A phenylalanine on a strand of the putative phosphinothricin acetyltransferase YwnH is our landmark: it offers a binder both an aromatic ring and backbone groups for hydrogen bonding. Around it lie helices, charged side chains and a glycine-rich loop. We follow a ranked series of nanobody variants against this site, each made from the best design so far, which we call the template. Every binding verdict here rests on the computed interface of a predicted structure, with nothing measured.

Here is the target: MNYEIREMLPQDETKVLEIFKQGIDSGIATFDTELPSSEAWNSSFLNDCRWVLENENNEVVGWCALKPVSKRDCFKGVAEVSIYFDTNYLGKGLGSVLLKKLILDSENHRFWTLQSNIFPENEASIKFHQKNGFRIVGKRDKIGQLHGEWKDLIMMERRSPNIF

And here is the starting nanobody: QVQLVESGGGLVQAGGSLRLSCAASRYTSIRYVAAWFRRAPGKEREFVAAIAWRTGATYYADSVKGRFTISRDHAKNTVSLQMNSLRPEDTAVYYCAIVNGAFNSGVGEEDYYWGQGTRVTVSA

Structure prediction before any mutation:
Amino acid sequence: MNYEIREMLPQDETKVLEIFKQGIDSGIATFDTELPSSEAWNSSFLNDCRWVLENENNEVVGWCALKPVSKRDCFKGVAEVSIYFDTNYLGKGLGSVLLKKLILDSENHRFWTLQSNIFPENEASIKFHQKNGFRIVGKRDKIGQLHGEWKDLIMMERRSPNIF
Amino acid sequence: QVQLVESGGGLVQAGGSLRLSCAASRYTSIRYVAAWFRRAPGKEREFVAAIAWRTGATYYADSVKGRFTISRDHAKNTVSLQMNSLRPEDTAVYYCAIVNGAFNSGVGEEDYYWGQGTRVTVSA
């Protein structure tokens, strides 16, 4: 395989944000409407479980990270997945490799549940998560707004079978 | 059921132009992302261009930036690829695809709806 998975480094942030902007521009991947600053991005994501996918030229072409779900200690092992890929490198079946790495690393860091919140129209992402062991928990009706429009969310989760 | 029909392929000299078109059947809507991929003889299918159907955001492979333009027509339910300054290495079968979802969210090719392809041959 011409691709490698490695830990995200501070110097990757420019490319991470560039890839994130592609998702923002799609209009169906995130509630974010503007690219966050480096500081805002870093403060939103847990320091653990940050991975990148590199091509043969050592260019970052995908990334994943986790957000906390709640500040309450009883939910400290619950995190929300963010995973994105550079569109130039799509169609090569690379997404599951990165997500599986994130799942394994999350369990090593004692995250017993991963969640994903996905717009219903992003059927491809829903199928992608299902193929990787996430189940649909339910639909949140008009739970937020994007560009002034009410948006439903599909809540999905994967409960680790290895942390009990 | 999604049905996609590509057209506009053919033989062209290097430096020339072709316009590819992809029509979805009247019972199928292009809703989220429409894309073009290509496969050269003996090579893997590779990404060429995509357009987010709702926002109009466009994405291009580095090898075609500045030469190819993807566009959409909501009324006709079509996506087109204008290919200019063609090179012999652009020779391939070009496939139209539809992705019901965000294009860069880890989706594999098995989740795309594919057309049958149209051949483009660029002679030296």

Numbering runs sequentially along each chain, not by an antibody scheme. Our landmark is the target's Phe85, against which the nanobody's Asn104, in CDR3, rests and forms hydrogen bonds. Further along CDR3, Glu110 and Asp111 make salt bridges to the target's Lys131. CDR2 meets the target's helix at Gln22 and Asp25, while framework residue Phe47 lies against the target's Thr87 and Asn88.

## Y113F

Y113F, at the end of CDR3, leaves predicted binding about the same. Neither tyrosine nor phenylalanine keeps a steady contact with the target, so the hydroxyl appears dispensable. Elsewhere, the binder's Glu110 loses its salt bridge to the target's Lys131, at no evident cost. The starting design remains the template.

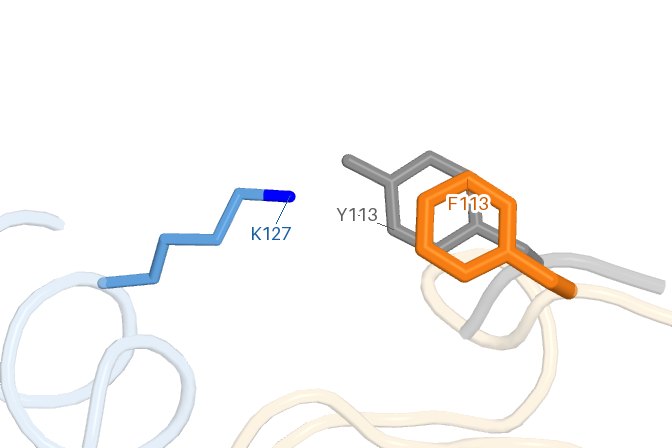
Y113F near the target's Lys127, with the old side chain in gray, the new one in orange and the target in blue. Here and below, any dashes link polar atoms that lie close in one sampled model; the text counts only contacts that most of the models share.

## S105W and E110H

With S105W and E110H together in CDR3, the variant comes out behind in the prediction. In the template, Ser105 only grazes the target's Phe85, Ser125 and Phe128, and Glu110 pairs with the target's Lys131. The variant cannot be placed reliably, so we have no new contacts to read. Tryptophan may be too bulky, and histidine gives up a negative charge, but we cannot separate the effects.

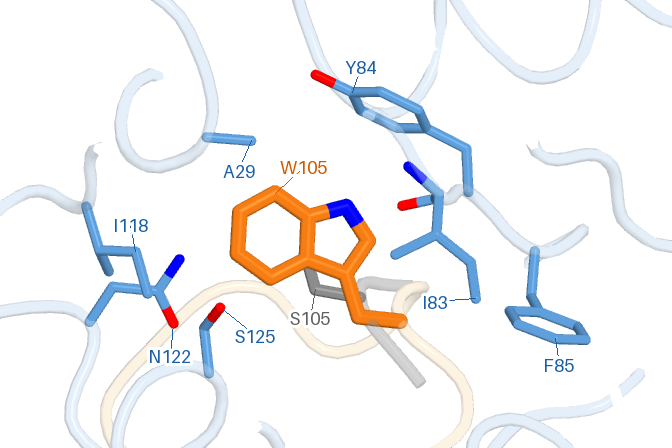
S105W among the target's Ala29, Ile83, Tyr84, Phe85, Ile118, Asn122 and Ser125.

## A52L and A57E

The CDR2 mutations A52L and A57E are predicted to diminish binding. The binder's Ala52 brushes the target's Ser26, and its Ala57 sits against the target's Asp25. Once both are enlarged, the binding geometry becomes uncertain. Glutamate beside aspartate could bring repulsion, and leucine could crowd the helix; either would account for the result.

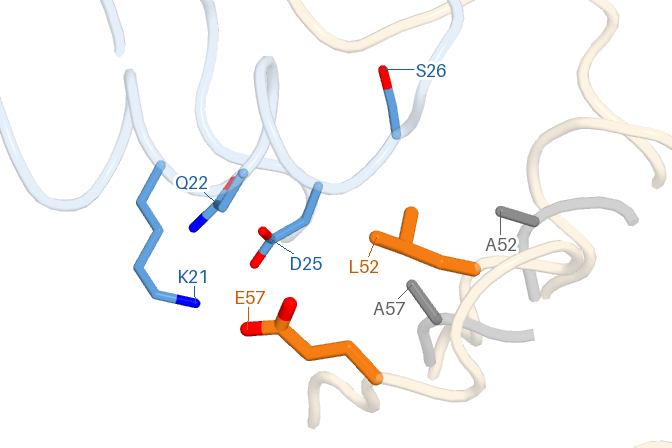
A52L and A57E beside the target's Lys21, Gln22, Asp25 and Ser26.

## N100F and G106F

Back in CDR3, N100F with G106F is expected to give a weaker binder. The template's Asn100 lies against the target's Glu123, and its backbone hydrogen-bonds to that of Glu123 and Ala124. Its Gly106 lightly meets the target's Phe85, Gly95 and Phe128. No dependable arrangement emerges for the variant. Perhaps one ring or both prevent the close approach that backbone pairing needs.

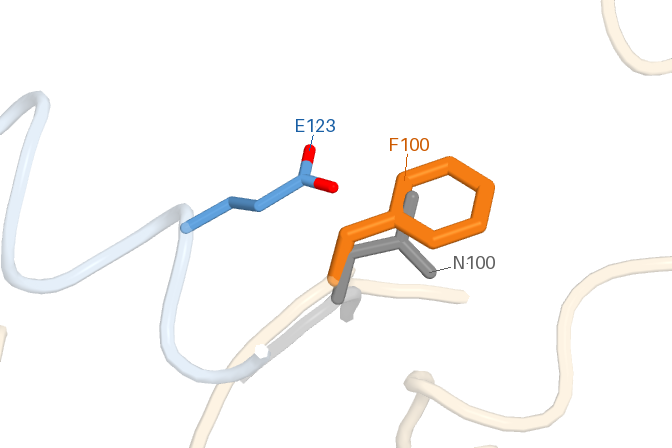
N100F next to the target's Glu123.

## E110D and D111L

The combination of E110D and D111L is computed to be unfavorable. Both original CDR3 residues form salt bridges with the target's Lys131, and where their replacements sit is unclear. One mutation shortens an acid and the other removes one. Since the Glu110 bridge disappears harmlessly in Y113F, losing Asp111 is the likelier cause, though this variant does not isolate it.

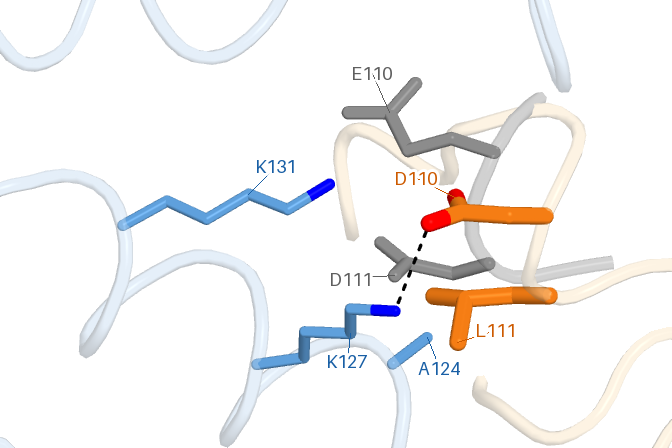
E110D and D111L with the target's Ala124, Lys127 and Lys131.

## G106R

A nanobody carrying G106R alone is predicted to bind more weakly. This CDR3 glycine skims the target's Phe85, Gly95 and Phe128, whereas the arginine version finds no convincing position. Glycine fits where other residues cannot and allows unusual backbone angles. A long, charged side chain plausibly forfeits both advantages.

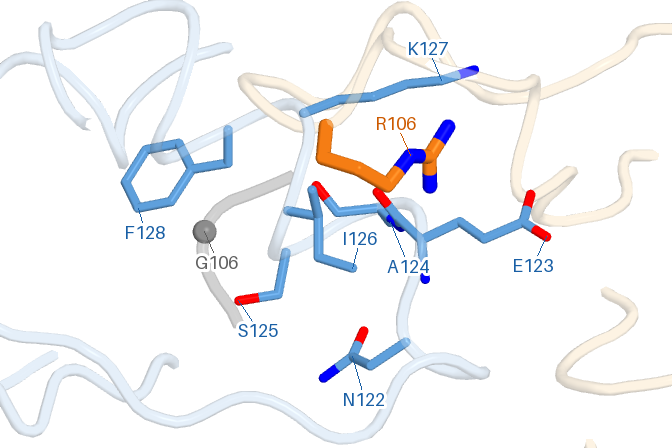
G106R laid onto the template's pose, with the target's Asn122 through Phe128.

## A57H

A57H, in CDR2, puts the design behind in the prediction. Alanine's methyl group rests on the target's Asp25, and with histidine the complex is too uncertain to interpret. Histidine is not an acid, so this result and the earlier one involving glutamate suggest that limited room may matter here, apart from any repulsion.

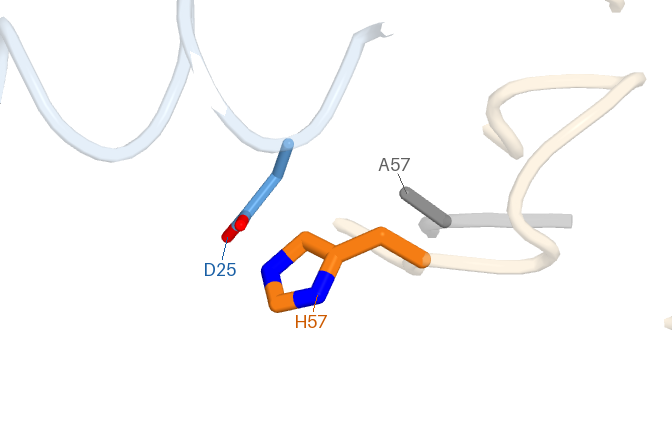
A57H beside the target's Asp25.

## Y59T

Predicted binding weakens with Y59T. The CDR2 tyrosine spans from Gln22 on a target helix to Thr87 on a target loop, while the threonine variant has no well-defined placement. A short, branched side chain probably cannot cover that distance, so here the problem seems to be too little bulk.

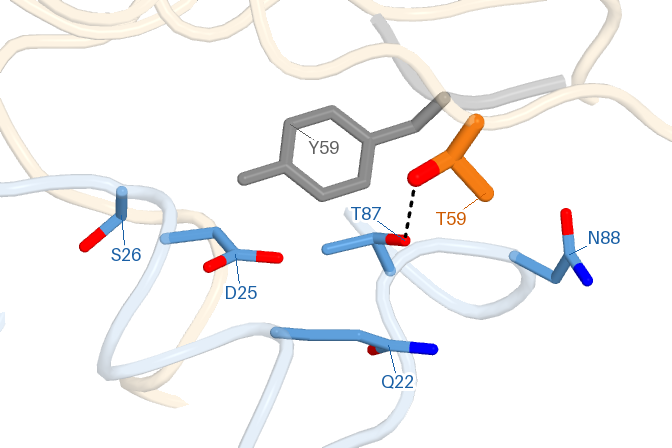
Y59T with the target's Gln22, Asp25, Ser26, Thr87 and Asn88.

## N104Y

The N104Y variant is expected to be a weaker binder. In the template, this CDR3 asparagine nestles against the target's Phe85, pairs with it backbone to backbone, and uses its side chain to hydrogen-bond to the target's backbone at Ile19 and Phe85. The variant yields no trustworthy contacts. A compact amide suits exposed peptide groups, and a much larger phenol is unlikely to reproduce its geometry.

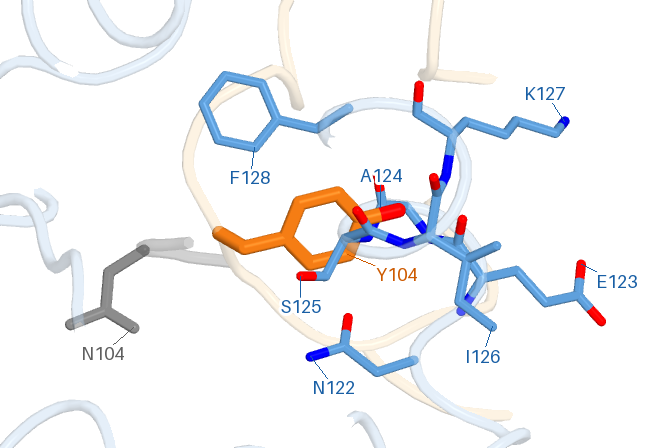
N104Y superimposed on the template's pose, alongside the target's Asn122 through Phe128.

## Y112D

Y112D, late in CDR3, is computed to be unfavorable. Tyrosine makes only glancing contact with the target's Leu90 and Gly91, and the aspartate variant cannot be positioned with confidence. So light a contact does not explain the loss. The ring might support the shape of CDR3 itself, but that is conjecture.

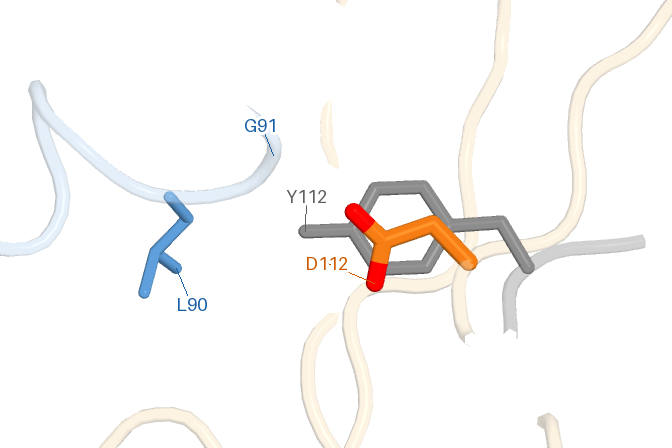
Y112D near the target's Leu90 and Gly91.

## G106H

G106H is predicted to diminish binding. Glycine's light touch on the target's Phe85, Gly95 and Phe128 gives way to an unresolved complex. Histidine is shorter than arginine and mostly neutral, which points toward space or backbone shape as the constraint at this CDR3 position. Our template is still the starting design.

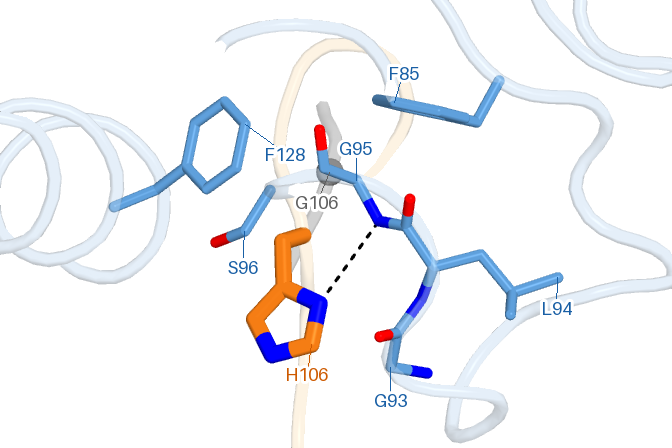
G106H amid the target's Phe85, Gly93, Leu94, Gly95, Ser96 and Phe128.

## R31Y and V99L

R31Y in CDR1, combined with V99L in CDR3, comes out far ahead in the prediction. Position 31 has no steady target contact before or after. At position 99, valine hardly reaches the target's Ala124, while the longer leucine settles against it, a natural match of nonpolar groups. Elsewhere, the binder's Tyr59 gains a hydrogen bond to the backbone of the target's Ser26, and its Asn104 side chain loses the one to the target's Phe85.

Leucine offers the more visible explanation, but neither mutation is tested alone, so the credit belongs to the pair. Both enter the template.

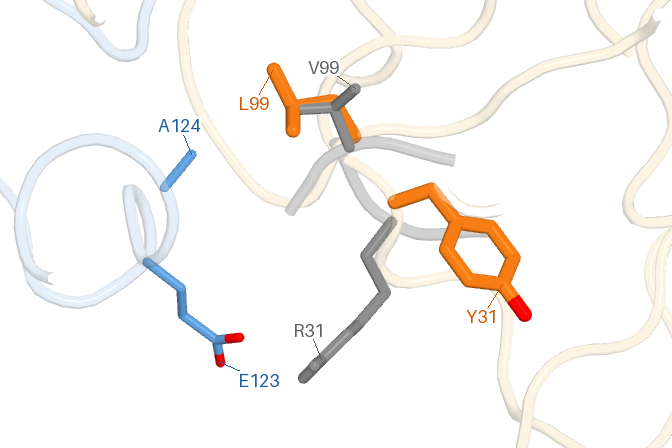
R31Y and V99L with the target's Glu123 and Ala124.

## F103V

On this template, the F103V variant is predicted to bind more tightly. The CDR3 phenylalanine lies against the target's Ser26, Thr87 and Leu90, and valine keeps only Thr87. Meanwhile, the binder's framework residue Asp62 gains a backbone hydrogen bond with the target's Asn88. The smaller side chain may let neighboring surfaces seat better, even as it touches less of the target itself. We carry Val103 forward.

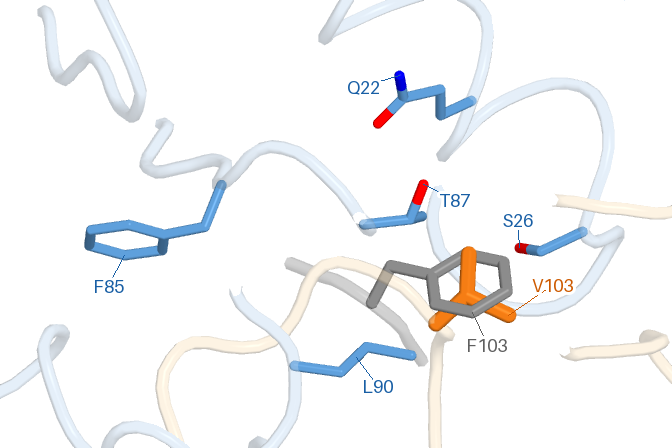
F103V among the target's Gln22, Ser26, Phe85, Thr87 and Leu90.

## S105L and D111K

Pairing S105L with D111K in CDR3 is computed to be strongly unfavorable. Ser105 faintly contacts the target's Phe85 and Ala124, and leucine instead presses against the target's Ser125. Asp111 loses its salt bridge to the target's Lys131, and the incoming lysine merely brushes the target's Lys127. Placing a positive charge near those lysines is the likelier culprit, although leucine may contribute. Neither mutation is kept.

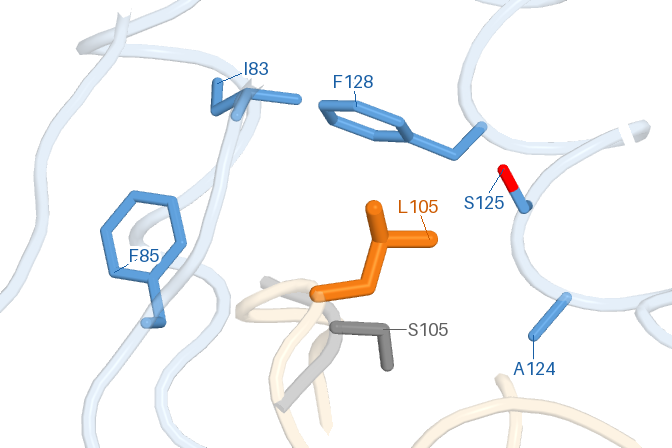
S105L with the target's Ile83, Phe85, Ala124, Ser125 and Phe128.

## Y59L and S105R

A much weaker binder is expected from Y59L with S105R. In this template, Tyr59 of CDR2 hydrogen-bonds to the target's backbone at Gln22 and Ser26 and leans on Gln22 and Thr87, while Ser105 of CDR3 just reaches the target's Phe85 and Ala124. The variant has no reliable pose. Leucine's side chain cannot make those hydrogen bonds, and arginine brings charge into largely nonpolar surroundings, so either could be responsible.

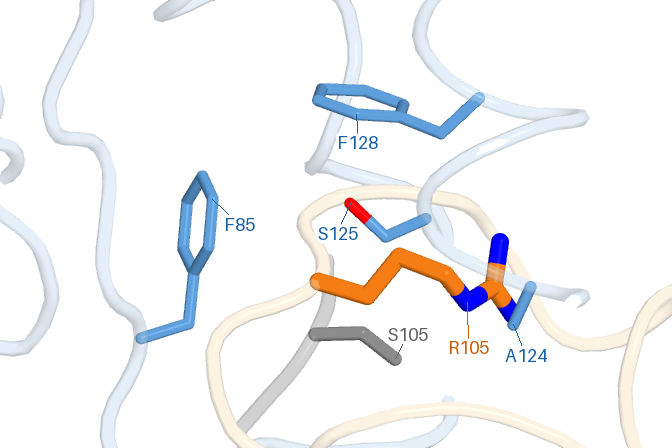
S105R beside the target's Phe85, Ala124, Ser125 and Phe128.

## V103K

V103K falls far behind the template in the prediction. Valine rests against the target's Thr87, and with lysine the nanobody's placement becomes doubtful. Both phenylalanine and valine give a defined interface, suggesting that this CDR3 position prefers a nonpolar group and poorly accommodates a long, charged one. Valine stays.

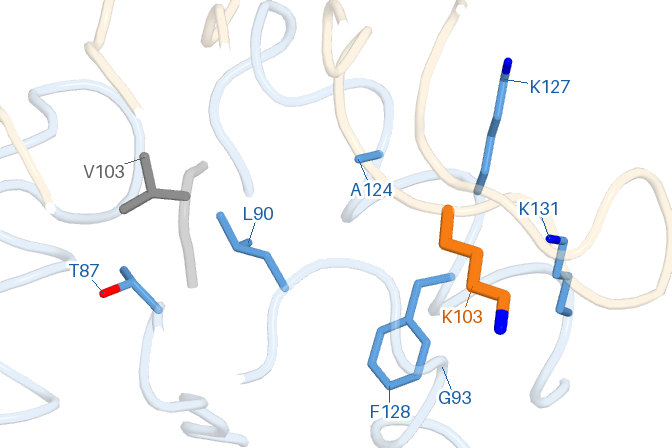
V103K laid onto the template's pose, with the target's Thr87, Leu90, Gly93, Ala124, Lys127, Phe128 and Lys131.

## G106K

G106K is predicted to diminish binding sharply. In the current template, Gly106 forms main-chain hydrogen bonds with the target's Leu94 and Gly95; the lysine variant gives no credible arrangement. Together with the arginine and histidine results, this suggests that CDR3 runs too close to the target here, or turns too tightly, to accept a large side chain.

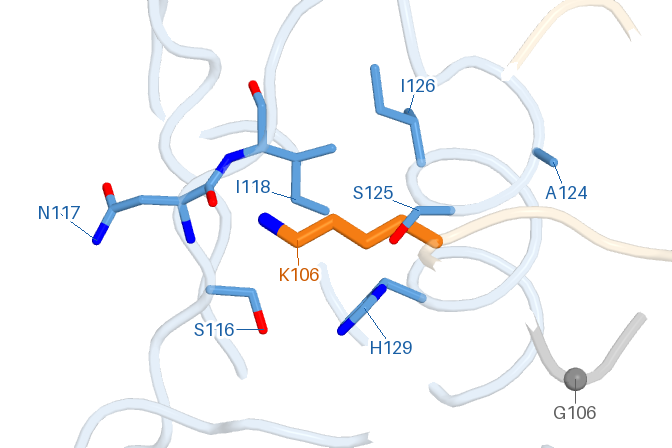
G106K overlaid on the template's pose, with the target's Ser116, Asn117, Ile118, Ala124, Ser125, Ile126 and His129.

## S105M

S105M, in CDR3, is predicted to boost binding. Where serine only grazes the target's Phe85 and Ala124, methionine lies against the target's Ser125 and Phe128, although the binder's Ala52 loses its contact with the target's Ser26. A flexible, unbranched side chain may fill space that serine leaves empty, and sulfur often interacts well with aromatic rings. Tryptophan, leucine and arginine each appear here only with a second mutation, so their variants do not establish that this position must be small. Met105 joins the template.

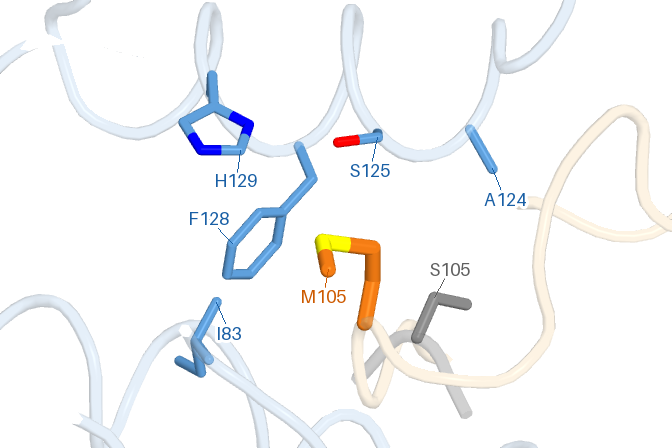
S105M among the target's Ile83, Ala124, Ser125, Phe128 and His129.

## The resulting design

The best design overall carries R31Y, V99L, F103V and S105M. It is predicted to bind far more tightly than the start, and its interface is modelled with confidence.

Its sequence is: QVQLVESGGGLVQAGGSLRLSCAASRYTSIYYVAAWFRRAPGKEREFVAAIAWRTGATYYADSVKGRFTISRDHAKNTVSLQMNSLRPEDTAVYYCAILNGAVNMGVGEEDYYWGQGTRVTVSA

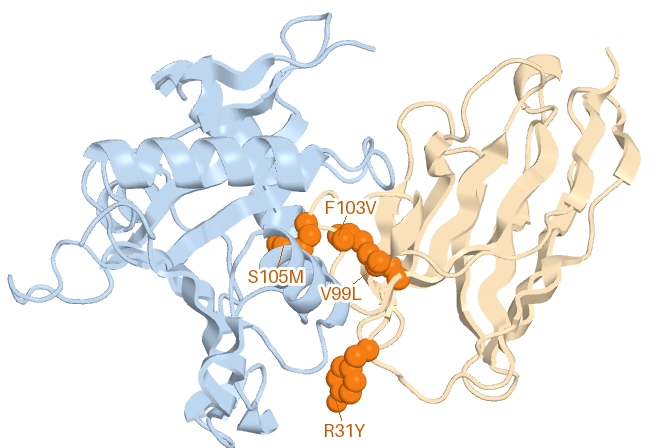
The whole final complex, with the target in pale blue, the nanobody in pale orange and the side chains that differ from the start as orange spheres.

So what does this target want? The predictions favor a CDR3 that comes close enough to pair backbones: the binder's Asn100 with the target's Glu123 and Ala124, Asn104 with the target's Phe85, and Gly106, Val107 and Glu109 with the target's stretch from Gly91 to Gly95. Around these they favor nonpolar side chains of moderate size, with Val103 on the target's Thr87 and Met105 on its Ser125 and Phe128. Leu99 meets the target's Ala124, and in the final model Tyr31 reaches the target's Glu121, though these two are supported only as a pair.

The predictions also favor keeping an acid at binder position 111, facing the target's Lys131. In CDR2, they favor a small Ala57 against the target's Asp25 and a Tyr59 that supplies both ring and hydroxyl. The binder's Arg54 bridges to the target's Glu149, and framework residues Phe37 and Phe47 cover the target's Leu90, but no variant tests them.

What the predictions disfavor is bulk at binder positions 57, 104 and above all 106, lysine at 103, aspartate at 112 and the loss of tyrosine at 59.